Mutational analysis of a minibinder against a DjlA N-terminal domain protein

The binder covered a largely helical surface of the co-chaperone DjlA N-terminal domain-containing protein from Pararhodobacter. Leucine, valine, isoleucine and alanine made up much of this surface, alongside acidic residues and a few arginines. The binder, 71 residues long, laid its first helix along the hydrophobic center, while its second and third helices met neighboring patches.

Target sequence: MIDALKSLFRPQATARAEVPQDVAVAALLIEAARADGVYDAAEKQAVKRLLRDMFDLGDAQVDALHDQAAEAQQGAADMVRFTRVVKMALEEHERIAIIEALWRVVLVDHIRDPHENALMRHLAPLIAVSDYDSAEARRRVLAESGESDS

Starting binder sequence: QNSRSAALALLGVLFVYLAKRYARSPERRARFLSAFSRLVRAYRRSGGGSPEGFRRFVDEMIREFRELRRD

Computed backbone of the complex, before any changes:
């Protein structure tokens, strides 16, 4: 017992290099673009344009960032590490506002896709928003005066 | 690395998922993502960060999402 506790307090190599924020964002974008199993040249160009505009990069810098992120993007464990980097840049209320904005887009014209709840349950954890907070955001969007059933 | 850039980045991730899920064609998907990229650039250049600016950004993306799904 005491010896096990001593090992818990030894300095560990837990200070591994943080993934830079631009690499984490790029990896998340590539993962999203690969979600249906296809990542073609048109989608690669779209991701590169997003990265250029988000980070004000030149062409060589965009290519290097994309290639670095594509190599770093691997498995679910890497996704958690990438989302943590982006999550630390935002407060909880800011992350909830993003999910609420997404609901405003998805619920346009009150069209209800049978799969929308499943999609949002997939997306909300990517930015550390609970199912409860996402459902509350959806309720707020539906309750706006232009969307009242009454 | 301010919170605004992180917010736009996360919206980007989510909108790529939307485009992949709902686009009727690769051309519609590319149009949607190009519109988002242009809106990000405009929002950043305008000194964005106001609630009004963010609302206009979301309203434009609502319009683009309609186009994404149009027959």
């Amino acid at each position: 017992m005491i010896d096990a506790l001593k090992s818990l307090f030894r300095p560990q190599a837990t200070a591994r290099a943080e993934v830079p924020q631009d690499v984490a964002v790029a990896a998340l974008l590539i993962e999203a673009a690969r979600a249906d199993g296809v990542y073609d040249a048109a989608e690669k160009q779209a991701v590169k344009r997003l990265l250029r505009d988000m980070f004000d990069l030149g062409d060589a810098q965009v290519d290097a960032l994309h290639d670095q992120a594509a190599e770093a993007q691997q498995g679910a464990a890497d996704m958690v590490r990438f989302t943590r980097v982006v999550k630390m840049a935002l407060e909880e209320h800011e992350r909830i506002a993003i999910i609420e904005a997404l609901w405003r887009v998805v619920l346009v014209d009150h069209i209800r896709d049978p799969h929308e709840n499943a999609l949002m349950r997939h997306l909300a954890p990517l930015i550390a928003v609970s199912d409860y907070d996402s459902a509350e955001a959806r309720r707020r969007v539906l309750a706006e005066s232009g969307e009242s059933d009454s | 690395q301010n919170s605004r850039s992180a917010a736009l980045a996360l919206l980007g991730v989510l909108f790529v998922y939307l485009a992949k899920r709902y686009a009727r064609s690769p051309e519609r998907r590319a149009r949607f993502l190009s519109a988002f990229s242009r809106l990000v650039r405009a929002y950043r250049r305008s000194g964005g960060g106001s609630p009004e600016g963010f609302r206009r950004f979301v309203d434009e993306m609502i319009r683009e999402f309609r186009e994404l799904r149009r027959d």

Nothing was tested at the bench, and all structures and binding outcomes were computed. Each variant was made from, and compared with, the working design, meaning the best binder found up to that point. All mutations were in the binder.

1. With alanine 6 changed to leucine, the predicted interface was worse than that of the working design. Ala6, in the first helix, rested against target Leu90. Leucine also reached target Ala89, but binder Leu10 lost its own contact with Leu90, suggesting that the added bulk displaced a neighbor. The mutation was not kept.

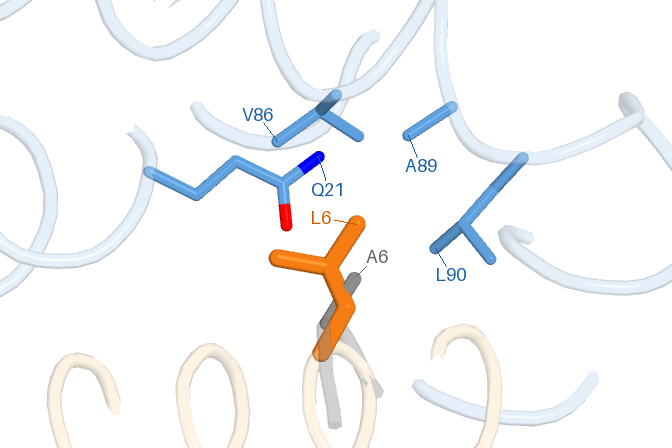
Alanine 6 to leucine, with the old side chain in gray, the new one in orange, and target Gln21, Val86, Ala89 and Leu90 in blue. Dashes in these pictures mark polar contacts in a single prediction; the discussion ignores those that don't recur across predictions.

2. Introduced together, tyrosine 17 to serine and isoleucine 62 to phenylalanine produced a large loss in predicted binding. In the first helix, Tyr17 had spanned target Ala32, Ala35, His122, Leu123 and Leu126, whereas serine only grazed Ala32. In the third, Phe62 kept target Val105 but exchanged Arg104 and Val108 for Ala101 and Leu102, and binder Leu14 and Phe15 lost contact with that leucine. Either the vacated space or the new crowding could have been responsible.

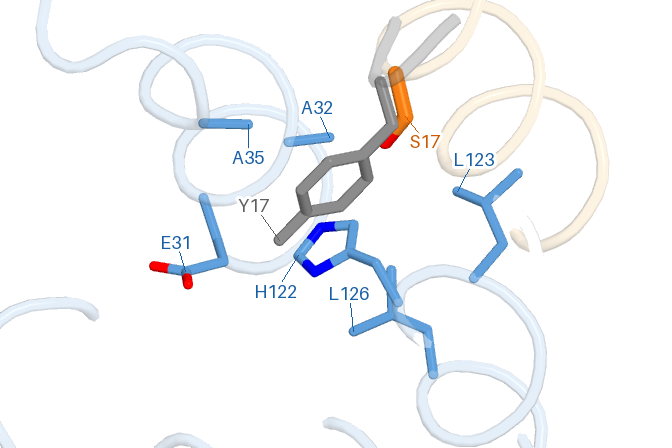
Tyrosine 17 to serine, with target Ala32, Ala35, His122, Leu123 and Leu126.

3. Leucine 10 to valine was expected to strengthen the complex greatly. Leu10, in the first helix, had touched target Val86, Leu90, Ile98 and Ile127; valine kept the isoleucines and added Leu102. Binder Ala6 now reached target Val86, and binder Asn2 formed a backbone hydrogen bond to target Gln21, although binder Phe15 and Tyr17 gave up some packing. The shorter side chain plausibly let the start of the helix settle more comfortably. This variant became the working design.

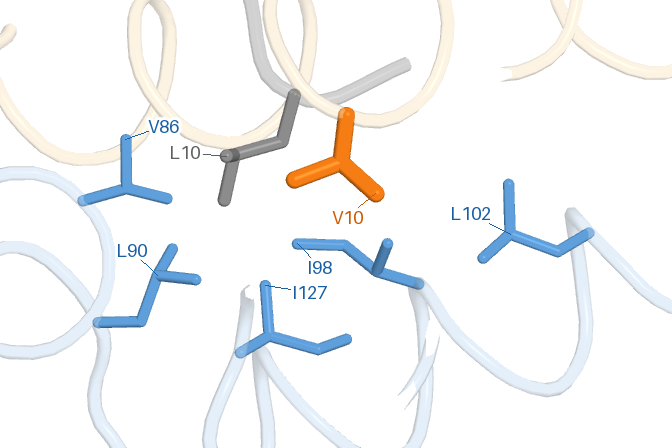
Leucine 10 to valine, with target Val86, Leu90, Ile98, Leu102 and Ile127.

4. Glycine 12 was changed to alanine, and computed affinity worsened sharply. Gly12 lay in the first helix, just within reach of target Leu29, Leu50 and Met54. The added methyl group met Met54, while binder Asn2, Ala6 and Val10 lost the contacts gained in variant 3. Alanine usually favors a helix more than glycine does, but here even a methyl group may have held the helix away from the target.

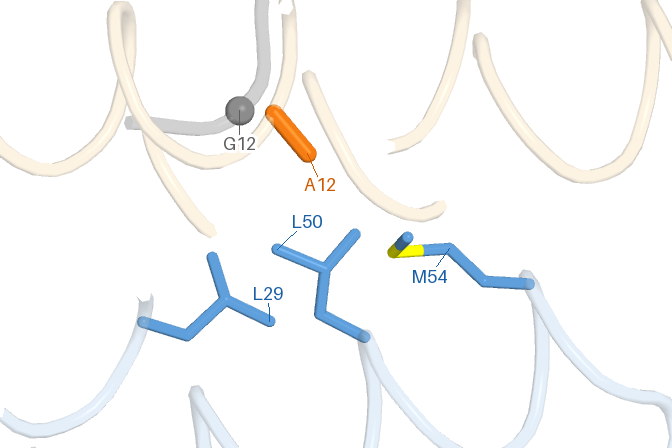
Glycine 12 to alanine, with target Leu29, Leu50 and Met54.

5. The next variant combined alanine 6 to valine with tyrosine 17 to leucine, and it hurt predicted binding badly. Val6 added a contact with target Ala89, while Leu17 kept target Ala32 and Leu123 but no longer reached Ala35 or Leu119. Hydrogen bonds from binder Asn2 to target Gln21 and from binder Ser3 to target Glu94 also disappeared. This variant alone could not separate the two mutations.

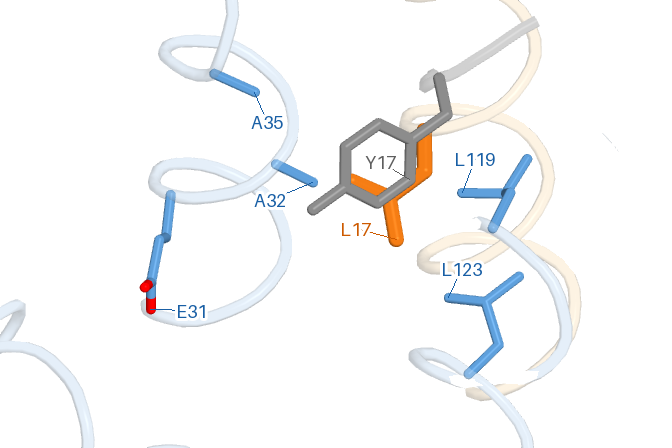
Tyrosine 17 to leucine, with target Ala32, Ala35, Leu119 and Leu123.

6. The variant carrying only alanine 6 to valine was predicted to perform far worse than the working design. Valine traded target Val86 for Ala89, and the hydrogen bonds of binder Asn2 and Ser3 were again lost. Together with variant 1, this suggested that position 6 had little room beyond a methyl group. Because valine alone sufficed for a large loss, the effect of Leu17 in variant 5 remained unknown.

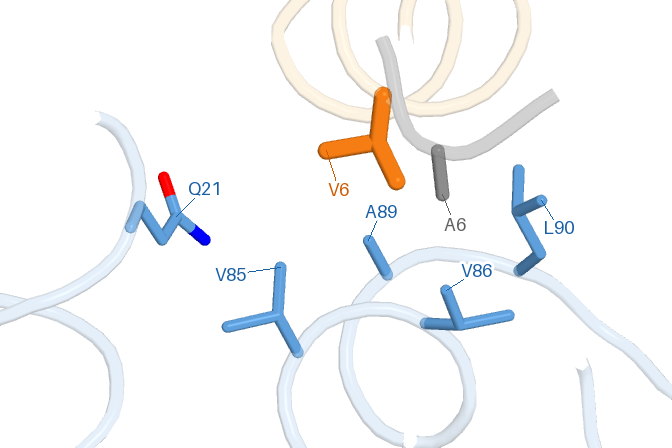
Alanine 6 to valine, with target Gln21, Val85, Val86, Ala89 and Leu90.

7. For arginine 66 to tyrosine, the modelled interface was worse than that of the working design. Arg66, in the third helix, lay against target Val108 and formed a salt bridge with target Asp109. Tyrosine preserved the packing but had no charge to offer the aspartate, which probably contributed to the loss.

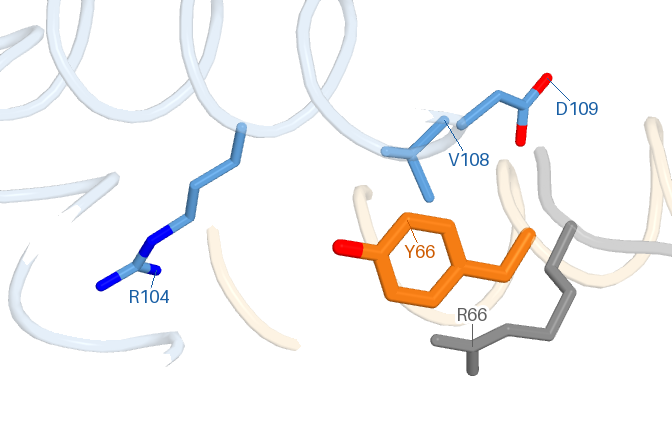
Arginine 66 to tyrosine, with target Arg104, Val108 and Asp109.

8. Placed in the working design, valine 16 to tyrosine and tyrosine 17 to phenylalanine produced a steep fall in computed binding. Val16 had touched target Ala32 and Ala33; tyrosine extended to Leu29, Val47 and Leu50 as well and hydrogen-bonded to Glu43. Phe17 exchanged target Ala35 and Leu119 for His122 and Leu126. Binder Asn2, Ala6 and Ala7 all lost contacts, so the local gains may have come at the expense of how the whole helix sat.

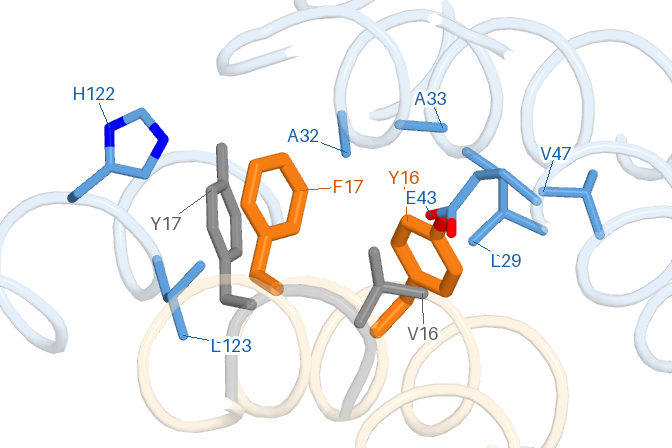
Valine 16 to tyrosine and tyrosine 17 to phenylalanine, with target Leu29, Ala32, Ala33, Glu43, Val47, His122 and Leu123.

9. Arginine 29 to valine, with methionine 61 to arginine, was expected to weaken the complex considerably. In the second helix, Val29 still touched target Glu43 but could not replace the arginine's salt bridge to it. In the third, Met61 had rested on target Val105, whereas Arg61 found no stable partner. A charge pair and a hydrophobic contact were thus removed together, and their shares of the loss were unresolved.

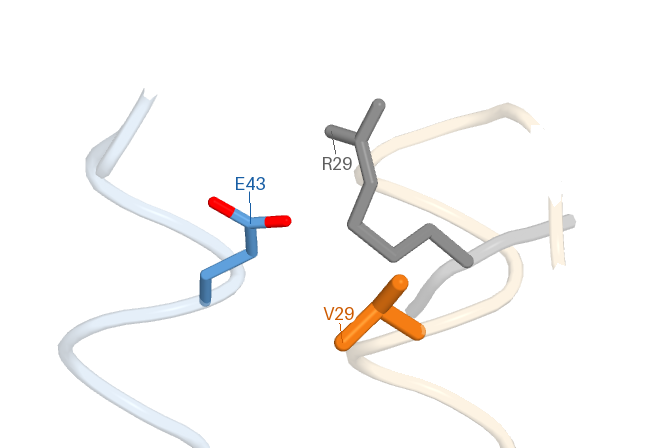
Arginine 29 to valine, with target Glu43.

10. Leucine 14 was changed to methionine, and predicted affinity dropped greatly. From the middle of the first helix, Leu14 contacted target Leu102, Val105, Val106, Leu119 and Leu123. Methionine kept Leu102 and Leu123 and reached target Ile127, but left the rest. Branched leucine apparently filled this broad hydrophobic site better than a flexible, unbranched chain of similar size.

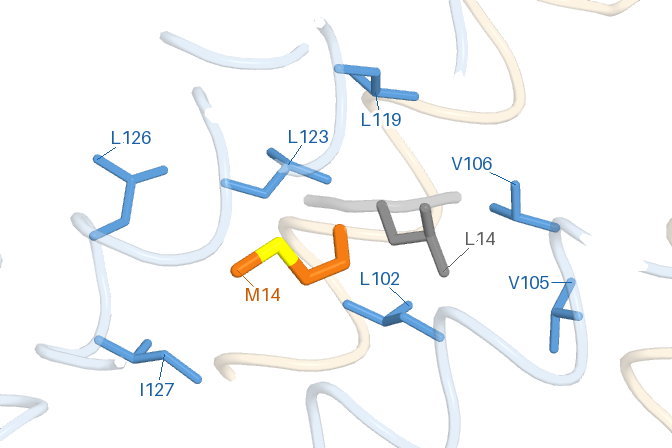
Leucine 14 to methionine, with target Leu102, Val105, Val106, Leu119, Leu123 and Ile127.

11. Next came tyrosine 17 to phenylalanine with valine 40 to alanine, a pair that severely hurt modelled binding. Phe17, lacking the hydroxyl group, retained only target Leu123 among the tyrosine's partners. In the second helix, Ala40 fell short of target Asp53 and Met54, which valine had covered. Packing thinned at both sites, and neither mutation could be blamed alone.

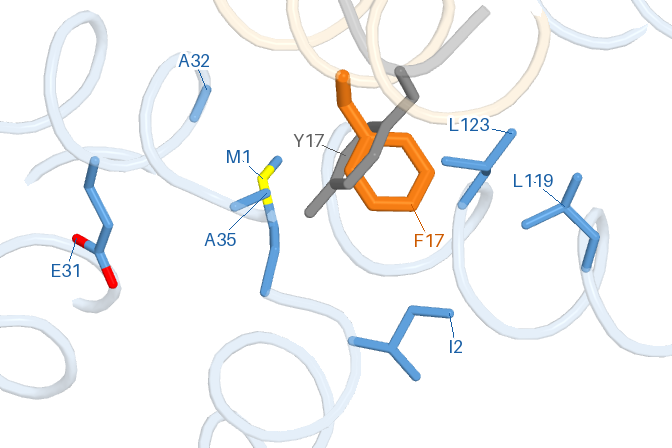
Tyrosine 17 to phenylalanine, with target Glu31, Ala32, Ala35, Leu119 and Leu123.

12. The valine 16 to leucine variant performed far worse than the working design in the prediction. Leucine kept target Ala32 and Ala33 and added Leu29, yet binder Asn2, Ala6 and Ala7 lost contacts, as they had in variant 8. Both results were consistent with a larger side chain at position 16 disturbing the close approach of the first helix.

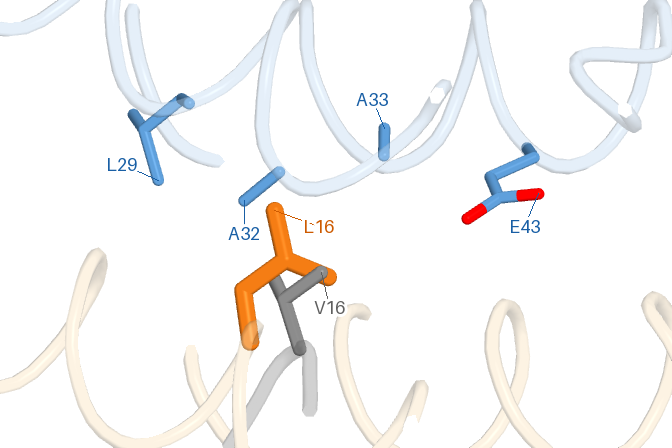
Valine 16 to leucine, with target Leu29, Ala32, Ala33 and Glu43.

13. With arginine 38 changed to glycine and arginine 69 to valine, the computed interface was far worse. Arg38, in the second helix, had only brushed target Asp53, but Arg69, in the third, had formed a salt bridge with target Glu116 and a hydrogen bond to the backbone of target Val108. Neither replacement held a lasting contact, and the binder shifted on the target. The lost polar contacts, a helix loosened by glycine, or both could have accounted for this.

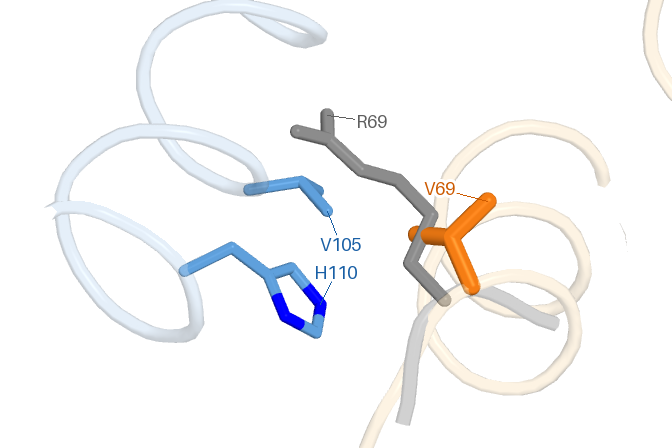
Arginine 69 to valine, with the old binder laid onto the new pose, beside target Val105 and His110.

14. Introduced into the working design, tyrosine 22 to leucine produced a large loss in predicted binding. Tyr22, at the end of the first helix, hydrogen-bonded to target Asp113 and Glu116. Leucine merely lay against Glu116, and replacing a hydrogen-bond donor with hydrocarbon beside these carboxylates was a likely cause.

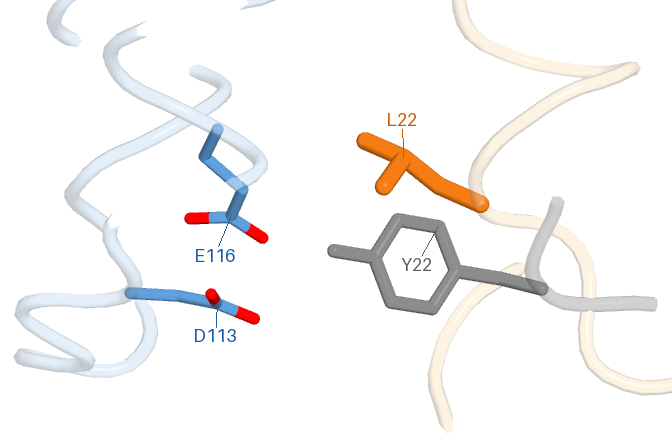
Tyrosine 22 to leucine, with target Asp113 and Glu116.

15. Glutamine 1 to serine, with serine 34 to aspartate, was expected to strengthen the complex. Binder position 1 made no persistent contact before or after. In the second helix, Ser34 had scarcely reached target Arg49, whereas aspartate formed a salt bridge with it. That charge pair was the more plausible explanation, although neither mutation was tested alone. Both were carried forward with Val10 as the new working design.

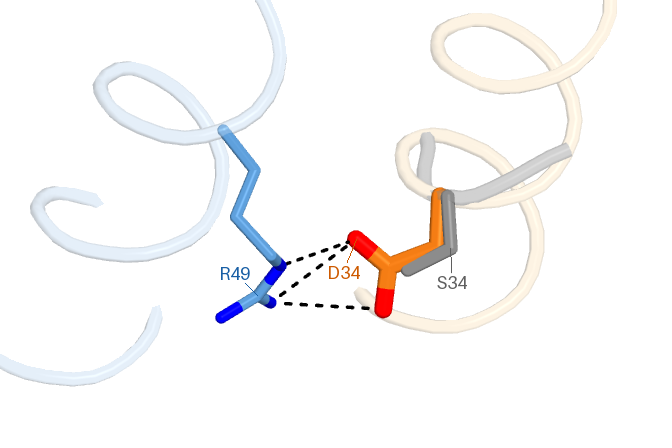
Serine 34 to aspartate, with target Arg49.

16. Tyrosine 22 was changed to leucine in the updated working design, and computed affinity worsened greatly. Leucine now touched target Leu119 as well as Glu116, but the hydrogen bonds to Asp113 and Glu116 were gone. As in variant 14, nonpolar packing appeared to be a poor substitute at this acidic site.

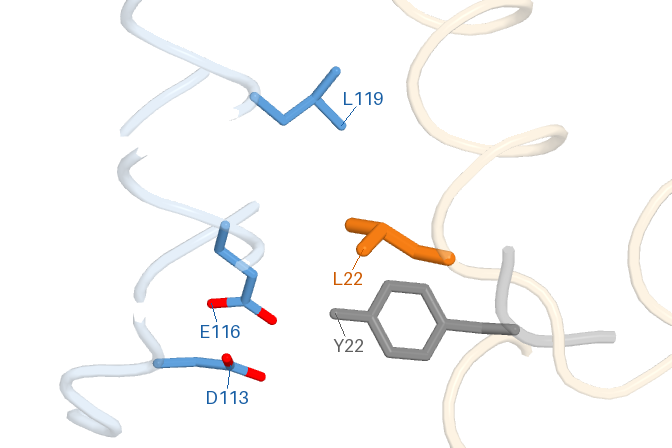
Tyrosine 22 to leucine, with target Asp113, Glu116 and Leu119.

17. In the case of phenylalanine 36 to methionine, predicted binding suffered heavily. Both side chains lay against target Leu50 from the second helix, so the local contacts did not explain the result. Binder Ser3, Val10 and Val13 lost contacts elsewhere, which raised the possibility that the rigid ring helped to position the first helix.

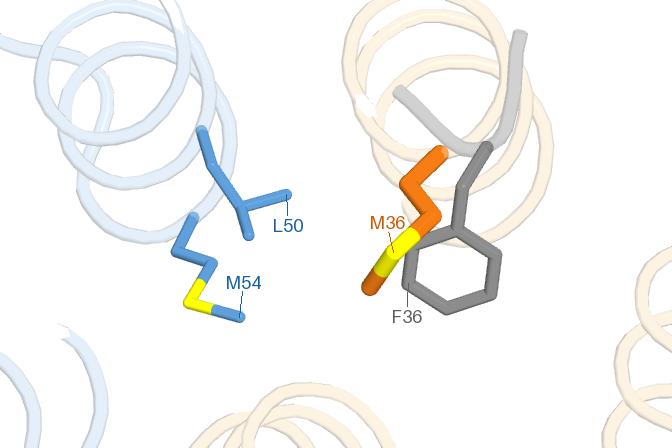
Phenylalanine 36 to methionine, with target Leu50 and Met54.

18. The variant combining lysine 20 to arginine and arginine 29 to glutamate was predicted to perform far worse than the working design. Lys20, in the first helix, formed salt bridges with target Asp36 and Glu43 and hydrogen bonds to the backbone of target Ala33 and Val38; arginine lost the links to Asp36 and Val38. Glu29 put a negative charge beside target Glu43, where there had been a salt bridge, and the binder moved. Repulsion and a poorer fit of the broad guanidinium group may both have contributed.

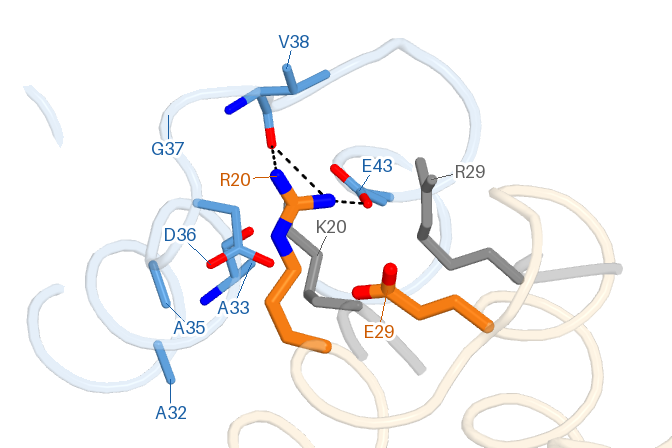
Lysine 20 to arginine and arginine 29 to glutamate, with target Ala32, Ala33, Asp36, Val38 and Glu43.

19. For arginine 69 to tyrosine, the predicted interface was far worse than that of the working design. Tyrosine kept the contact with target Ile111 and added Val108, but the salt bridge to target Glu116 was lost and the binder changed position. The similar shift in variant 13 supported the inference that Arg69 helped to anchor the third helix.

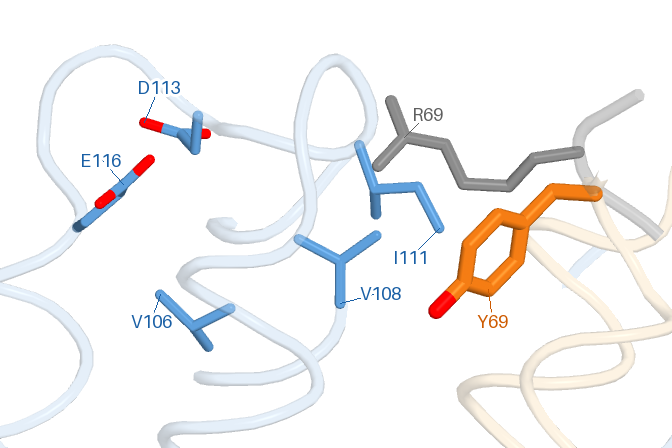
Arginine 69 to tyrosine, with target Val106, Val108, Ile111, Asp113 and Glu116.

The best design overall was variant 15, which carried glutamine 1 to serine, leucine 10 to valine and serine 34 to aspartate. It was predicted to bind far better than the starting design, and its interface was modelled with confidence.

Final binder sequence: SNSRSAALAVLGVLFVYLAKRYARSPERRARFLDAFSRLVRAYRRSGGGSPEGFRRFVDEMIREFRELRRD

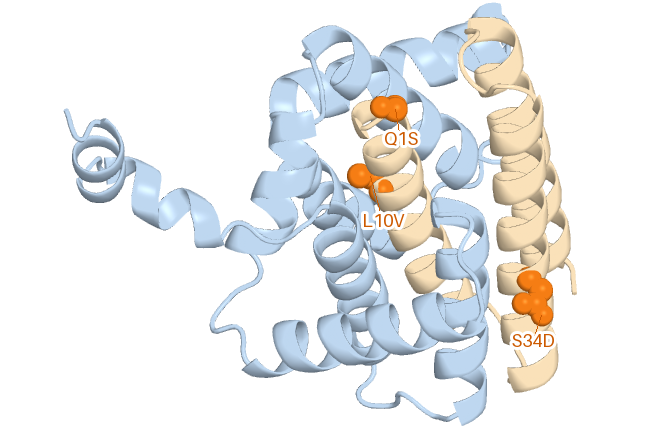
The final complex, with the target in pale blue, the binder in pale orange, and the side chains that differ from the start as orange spheres.

The predictions favored a closely seated first helix with compact side chains: binder Ala6 against target Val86 and Leu90, Val10 against target Ile98, Leu102 and Ile127, Gly12 near target Met54, and Val16 against target Ala32 and Ala33. Larger residues fared worse at each of these positions, even when they added contacts. Leucine was preferred to methionine at binder position 14, in the hydrophobic center, as was phenylalanine at position 36. Every variant that replaced binder Tyr17 fared far worse, although each carried a second mutation. Contacts at the start of the first helix disappeared in many unrelated variants, so their loss was only weak evidence for any particular cause.

Around the hydrophobic center, the predictions favored polar side chains matched to the target's charges. Binder Lys20 and Arg29 met the acidic patch of target Asp36 and Glu43, binder Tyr22 hydrogen-bonded to target Asp113 and Glu116, and binder Arg66 and Arg69 paired with target Asp109 and Glu116, respectively. An aspartate at binder position 34, facing target Arg49, probably helped as well. On this computed evidence, the changes to avoid were added bulk along the close-fitting face of the first helix, a negative charge beside target Glu43, and the exchange of salt bridges or hydrogen bonds for packing alone.